# Shaping a minibinder against a Streptomyces DUF3846 protein

The target was a DUF3846 domain-containing protein from Streptomyces. Its binding site combined a helix near the N-terminus, a largely hydrophobic helical stretch near the C-terminus, and neighbouring strands and loops.

Target sequence: MTTTKTLAQLAEEMDGTQPDAVLITEDSRMVDVNLPANPEHFAEYAAAVLRCDLVEHVKIAPGLHLWMDEEGLGERPRNAFITWFTQNHPDSSELIVHGPVLVTGHHGDQVAPLEGADYLHLALAYGPLSTA

Starting binder sequence: MFLSKREKEEKRIGKELVDKYFKTHGLDFKSKKIFKKHIKILEKNRPFAEGSKKIMLIINMTIKYLKSLL

Predicted starting complex, target first:
Amino acid sequence: MTTTKTLAQLAEEMDGTQPDAVLITEDSRMVDVNLPANPEHFAEYAAAVLRCDLVEHVKIAPGLHLWMDEEGLGERPRNAFITWFTQNHPDSSELIVHGPVLVTGHHGDQVAPLEGADYLHLALAYGPLSTA
Amino acid sequence: MFLSKREKEEKRIGKELVDKYFKTHGLDFKSKKIFKKHIKILEKNRPFAEGSKKIMLIINMTIKYLKSLL
Repeated sequence: MTTTKTLAQLAEEMDGTQPDAVLITEDSRMVDVNLPANPEHFAEYAAAVLRCDLVEHVKIAPGLHLWMDEEGLGERPRNAFITWFTQNHPDSSELIVHGPVLVTGHHGDQVAPLEGADYLHLALAYGPLSTA
Repeated sequence: MFLSKREKEEKRIGKELVDKYFKTHGLDFKSKKIFKKHIKILEKNRPFAEGSKKIMLIINMTIKYLKSLL
């Protein structure tokens, strides 16, 4: 039961930072992102990271919250990884997602850091792209 | 069994991650075929995750743990 180090502690030892979220780029690459300390600043932060005016979001599966450009359809490239990922969750909308996507955790309606298992889930979700 | 403190923590975390993922997805905890499949997926996906030090750490810990079960 007792642990001496969490994943967050181990990651901090490697880099001196503790990223809380992941940006999935339009070419399906993963990039570490820190969440703002004040959750009231999250919408401005997400809009800046996604380079858009308005963000929309989808809650999928316990623990995952996707943020994307509300106006991305027709203007941004399709995000193949995220589109595949959302279509394989029975409780999510079956979306075709465009543009970069910011992936966070959630606690109720509030943004939260991703947990280790969420990162592993994302790492394994490239299966269809990697088996092609 | 001469693992450093860091290696012991990495293996423990890797086990916790794999156990949770396998339980959540109903995967066989004793199938070497399933372990090899997941190792292969993670190895192939590595280039897409290189921009995330945290996901790379998780990939490395997961692969190391799965290989220890082969």

The binder had 70 residues and three helices. Helix 1 reached from target K5 to L124, helix 2 lay against target L120, A123, L124 and Y126, and helix 3 covered target L7, M30 and Y119.

All structures and binding outcomes described here came from computational prediction and were not measured. Each candidate made several swaps in the parent, the best design up to that point, and was compared with it.

## Candidate 1

N45M+I58Q ranked far lower than the starting design. In helix 2, N45 had hydrogen-bonded to the backbone of target A123, while I58 in helix 3 had nestled among target L7, G116, Y119 and L120. The candidate could not be placed reliably on the target. Losing the hydrogen bond or putting a polar amide in a hydrophobic patch could each have contributed.

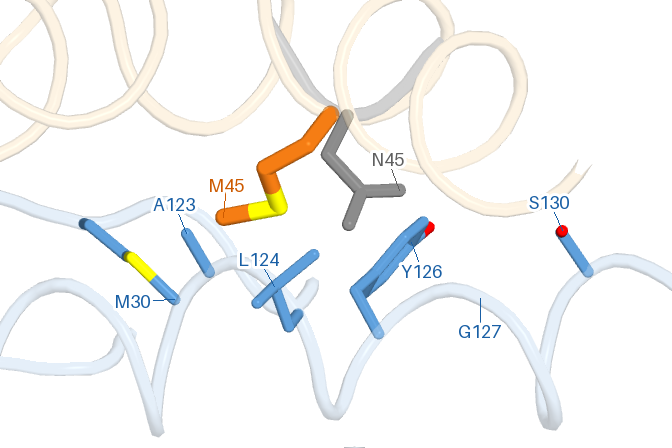
Binder swap N45M near target A123, L124 and Y126, with the old side chain gray, the new one orange and target residues blue. Each close-up shows one of several predicted models, with close polar atoms joined by dashes; the discussion ignores those that don't recur across predictions.

## Candidate 2

L17I+I55V was predicted to strengthen binding. In helix 1, I17 kept leucine's contact with target G116 and also reached L120. In helix 3, the smaller V55 gave up target V22 but stayed against M30 and Y119. Both swaps preserved hydrophobic character while altering shape, which may have improved the fit. They were carried forward together in the new parent.

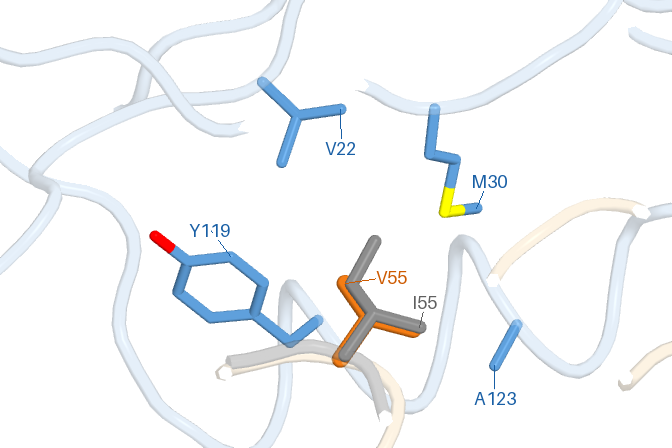
Binder swap I55V beside target V22, M30, Y119 and A123.

## Candidate 3

E10R+L42R produced a large predicted loss. Binder E10 had made no lasting target contact, whereas L42 in helix 2 had rested on target L120, A123 and L124. No dependable binding arrangement emerged. The likelier cause was R42, since that nonpolar patch offered little to compensate for burying a charge.

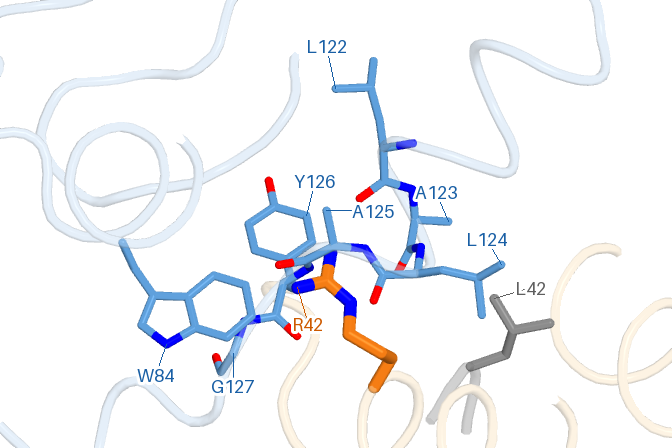
Binder swap L42R, overlaid on the parent's pose, near target A123, L124 and Y126.

## Candidate 4

Y21N+F48L+S52Y underperformed the parent by a wide margin in silico. Binder Y21 had covered target L120, H121 and L124. Binder F48 had touched target Y126 and L129 and paired its backbone with that of M30, and binder loop residue S52 had hydrogen-bonded to target D32. The candidate's placement was uncertain, so the effects of lost aromatic surface and added loop bulk could not be separated.

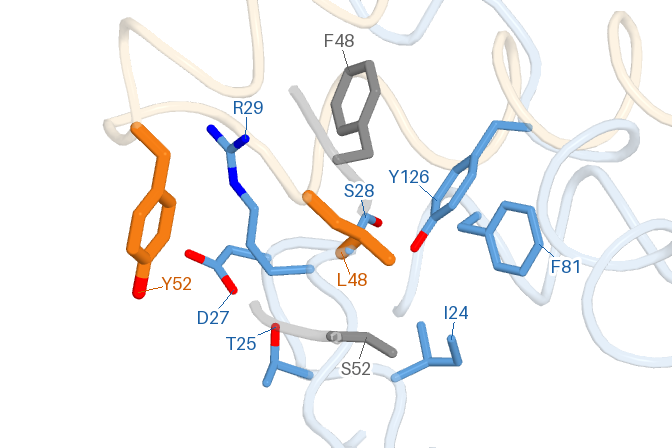
Binder swaps F48L+S52Y, overlaid on the parent's pose, near target S28, R29 and Y126.

## Candidate 5

For S4T+K54M+M61A, the predicted effect was negative. In helix 3, K54 had hydrogen-bonded to the backbone of target P19 and touched P19 and Y119. Methionine lost that bond but added contacts with target L7 and A11, and its backbone bonded to D32. Binder positions 4 and 61 had no steady target contact before or after, so the contacts did not readily explain the loss.

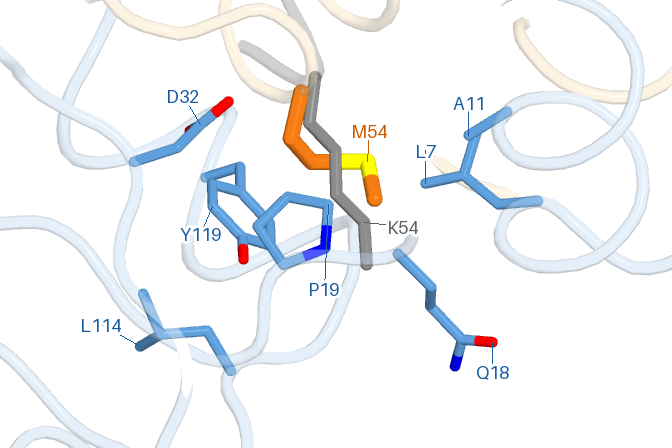
Binder swap K54M among target L7, A11, P19, D32 and Y119.

## Candidate 6

K44Y+K53Y+L57I ranked lower than the parent. Binder Y44 found target P128, and binder Y53 reached target M14 while keeping its backbone bond to D32. Binder I57 met target L7 and M14, where leucine had only grazed A11. A backbone hydrogen bond also formed between binder G51 and target M30. These additions left the result unexplained: extra contacts did not guarantee a better design.

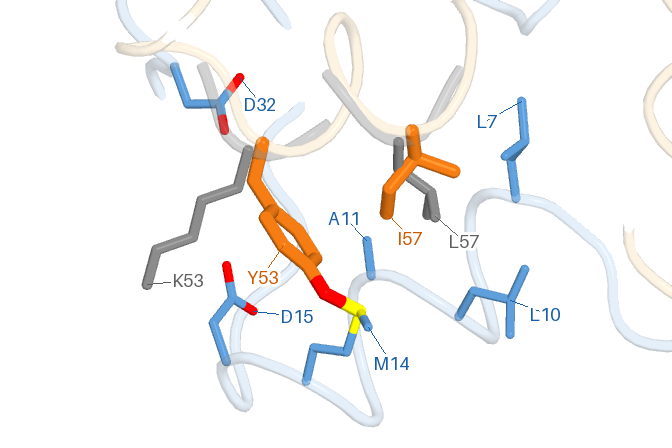
Binder swaps K53Y+L57I near target L7, A11, M14 and D32.

## Candidate 7

F48T+K54W was predicted to weaken binding greatly. In helix 2, the small T48 only brushed target S28, R29 and M30, losing phenylalanine's packing against Y126 and L129 and the backbone bond to M30. Binder W54 lay against target Q18, P19 and Y119 without lysine's hydrogen bond. Too little hydrophobic reach at one position and too much bulk at the other were plausible causes.

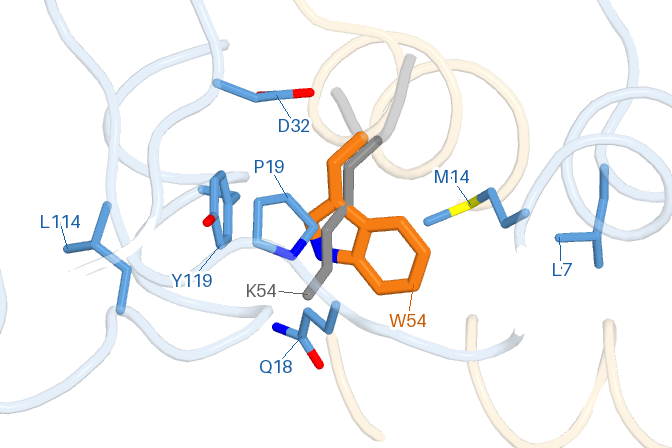
Binder swap K54W beside target Q18, P19 and Y119.

## Candidate 8

I13V+K54M+T62V outperformed the parent in silico. In helix 1, V13 settled against target L7 and L10, where isoleucine had only skimmed T6. Binder M54 again added target L7, A11 and D32, and binder V62 offered target L120 a nonpolar counterpart of threonine. Elsewhere, binder R6 gained a salt bridge to target E13, along with packing and a hydrogen bond at L10.

Better hydrophobic coverage around target L7 may have helped, but K54M had also appeared in candidate 5 and could not take the credit alone. All three swaps passed into the new parent.

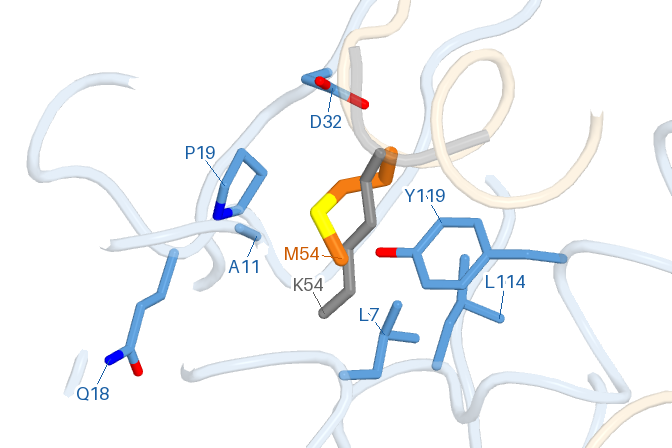
Binder swap K54M with target L7, A11, P19, D32 and Y119.

## Candidate 9

The predicted effect of L42K+K53A was strongly negative. Binder K53 had formed a salt bridge with target D15 and hydrogen bonds to A11 and T17, which an alanine side chain could not supply. Binder L42 was again replaced by a charged residue facing a nonpolar patch. Either change might explain why no reliable complex was obtained.

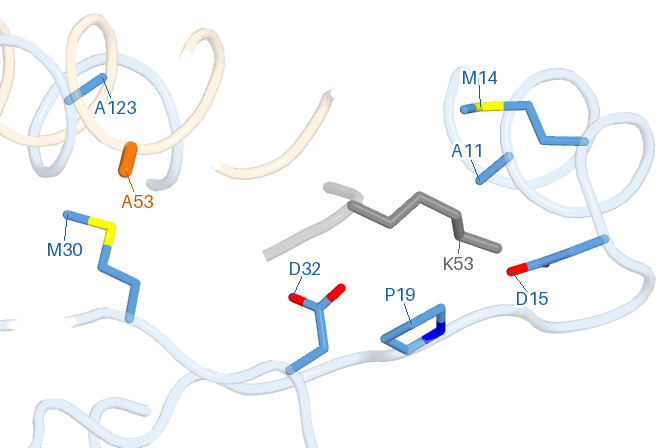
Binder swap K53A, overlaid on the parent's pose, near target A11, M14, D15 and D32.

## Candidate 10

I17T+I58Q ranked far below the parent. Binder T17 exchanged target G116 for L124, and binder Q58 lost target L7 and G116 while retaining Y119 and L120. The binder shifted, bringing its I41 against target G127 and T131 and breaking the contacts of its R6. As in candidate 1, polar groups seemed poorly suited to this hydrophobic centre.

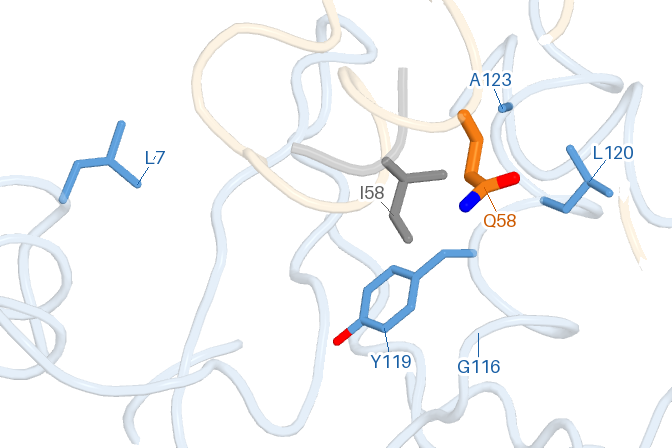
Binder swap I58Q among target L7, G116, Y119 and L120.

## Candidate 11

H25S+F48M+A49L gave a predicted loss. Binder S25 lost a faint contact with target H121. Binder M48 touched target Y126 and L129 but gave up S28 and the backbone bond to M30, while its neighbour L49 spread across target M30, A123 and Y126. Binder K53 also let go of target A11 and M14, suggesting that repacking helix 2 had a cost elsewhere.

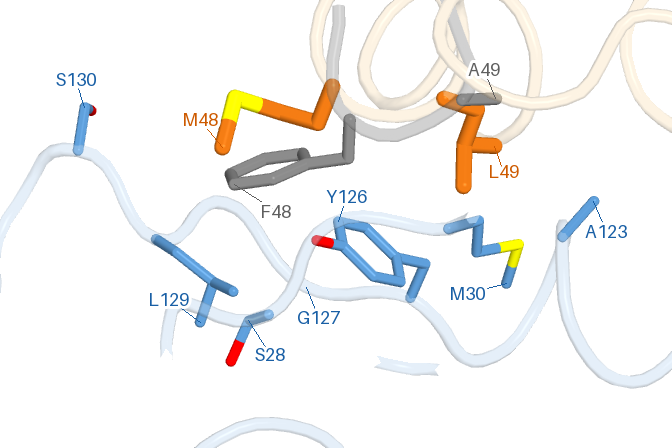
Binder swaps F48M+A49L near target S28, M30, A123 and Y126.

## Candidate 12

A49V+M54K ranked about level with the parent, which was retained. Binder V49 rested on target M30 and Y126, where alanine had scarcely reached M30. Binder K54 lost target L7 and P19 but formed a salt bridge with D20, and binder R6 lost its contacts. Gains and losses may have cancelled, or M54 and the R6 contacts may have mattered little.

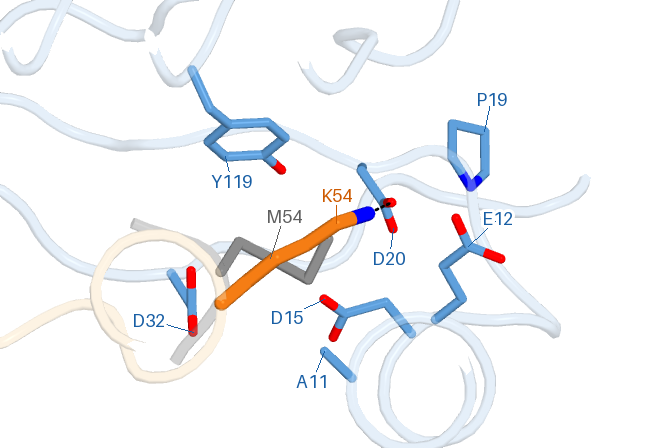
Binder swap M54K near target A11, D20, D32 and Y119.

## Candidate 13

R6Y+F48E+L57W was predicted to weaken binding sharply. Binder Y6 kept none of arginine's contacts with target L10 and E13. Binder E48 lost target S28 and M30 and engaged only Y126, while binder W57 met the same residues as leucine, target L7, L10, A11 and M14. A charge at position 48 was a plausible liability, though the other swaps could have contributed.

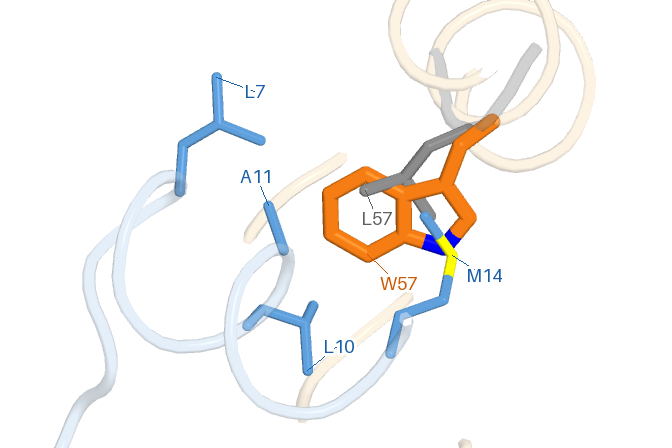
Binder swap L57W against target L7, L10, A11 and M14.

## Candidate 14

R6K+F48M+M54K underperformed in silico. Despite keeping the positive charge, binder K6 made no steady target contact. Binder M48 retained only target Y126, binder K54 lost target L7 and A11, and binder K53 lost target A11 and M14. This looser hold on the target's N-terminal helix may have outweighed new contacts with target P62 and S130.

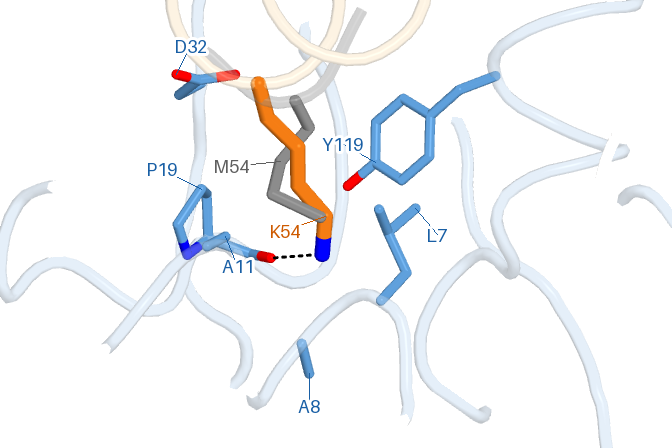
Binder swap M54K beside target L7, A11, P19 and Y119.

## Candidate 15

F48M+I58V+V62G left predicted binding essentially unchanged, and the parent was kept. Binder M48 again held only target Y126. Binder V58 lost target G116 but still covered L7, Y119 and L120, whereas binder G62 no longer reached target L120. Smaller hydrophobic residues thus seemed tolerable at 48 and 58, and neither the backbone bond at 48 nor the contact at 62 appeared essential.

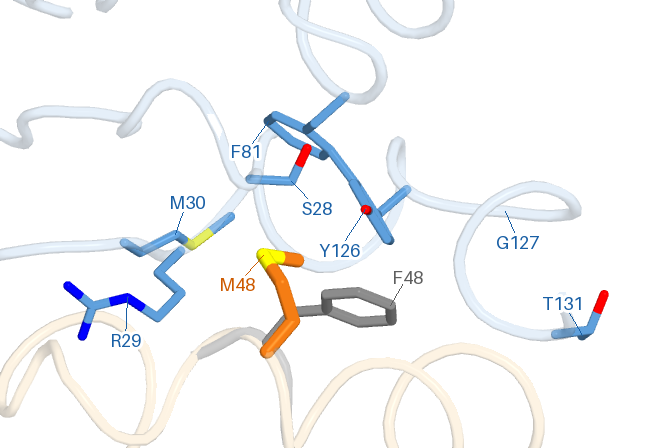
Binder swap F48M near target S28, M30 and Y126.

## Candidate 16

M54I+I58F brought a large predicted loss. Binder I54 traded target L7, A11 and D32 for M14 and Q18, while binder F58 lost target G116 and extended to L10 and A123. The binder moved, gaining contacts around target Y126 to P128 and losing those of its own R6. The aromatic ring, the branched isoleucine or both may have prevented helix 3 from seating as before.

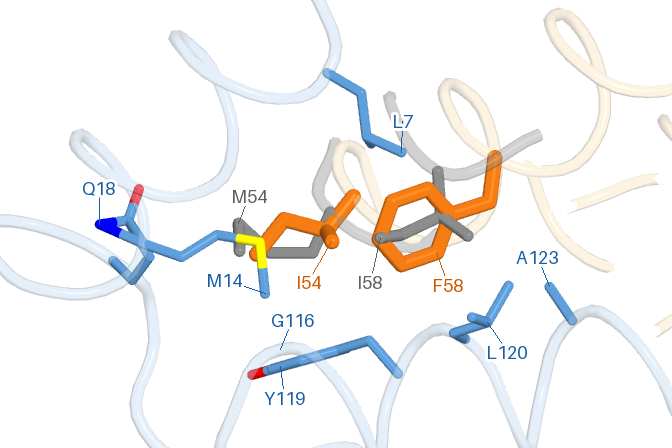
Binder swaps M54I+I58F among target L7, M14, Q18, Y119 and L120.

## Candidate 17

E10N+L42Y+I59V ranked much lower than the parent. Binder N10 lost a marginal contact with target L10, and binder V59 stayed on target A123. Binder Y42 left target L120 and A123, touching G127 and hydrogen-bonding to the backbone of L124 instead. The binder shifted, and its V13 lost target L7. Tyrosine was probably too large or too polar for the space leucine had filled.

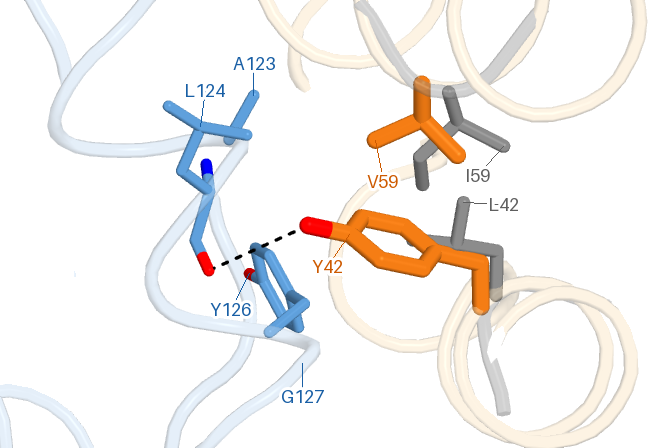
Binder swaps L42Y+I59V, with the parent overlaid on the new pose, near target A123, L124, Y126 and G127.

## The final design

Candidate 8 was the best overall and ranked far higher than the starting design. It carried I13V+L17I+K54M+I55V+T62V.

Final binder sequence: MFLSKREKEEKRVGKEIVDKYFKTHGLDFKSKKIFKKHIKILEKNRPFAEGSKMVMLIINMVIKYLKSLL

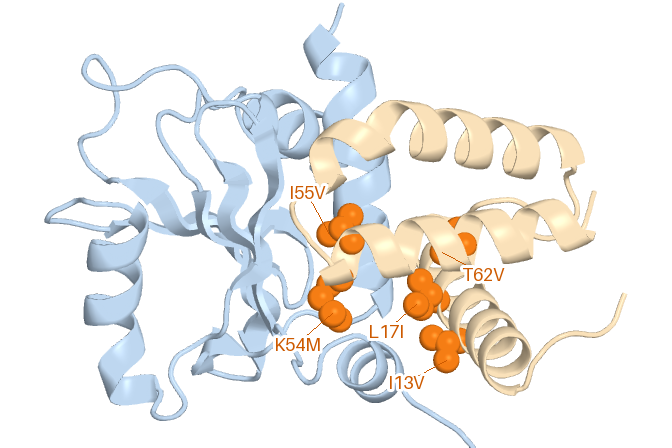
The final complex, with the target pale blue, the binder pale orange and side chains that differ from the start as orange spheres.

## What the target wanted from a binder

The predictions favored medium-sized aliphatic side chains over the hydrophobic surface formed by target L7, Y119, L120, A123 and L124. Binder positions 42 and 58 appeared central, with leucine preferred at 42 and isoleucine or valine at 58. Arginine, lysine or tyrosine at 42, and glutamine or phenylalanine at 58, always accompanied large predicted losses. Because swaps came in groups, these preferences remained inferences.

Around that centre, the favored binder combined V13, I17, V55 and V62 with the original Y21 and L57. Position 48 seemed to need a sizeable hydrophobic residue against target Y126: phenylalanine served best, and methionine was tolerated in one combination. Position 54 accepted flexible, unbranched methionine or lysine, whereas candidates with tryptophan or isoleucine there ranked far lower.

At the rim, the best design kept polar links from binder K20 to target E115, binder N45 to the backbone of target A123, binder S52 to target D32, and binder K53 to target D15. The predictions favored preserving that rim, refining the centre with modest changes in hydrophobic shape, and avoiding charge, polarity or added aromatic bulk at binder positions 42 and 58.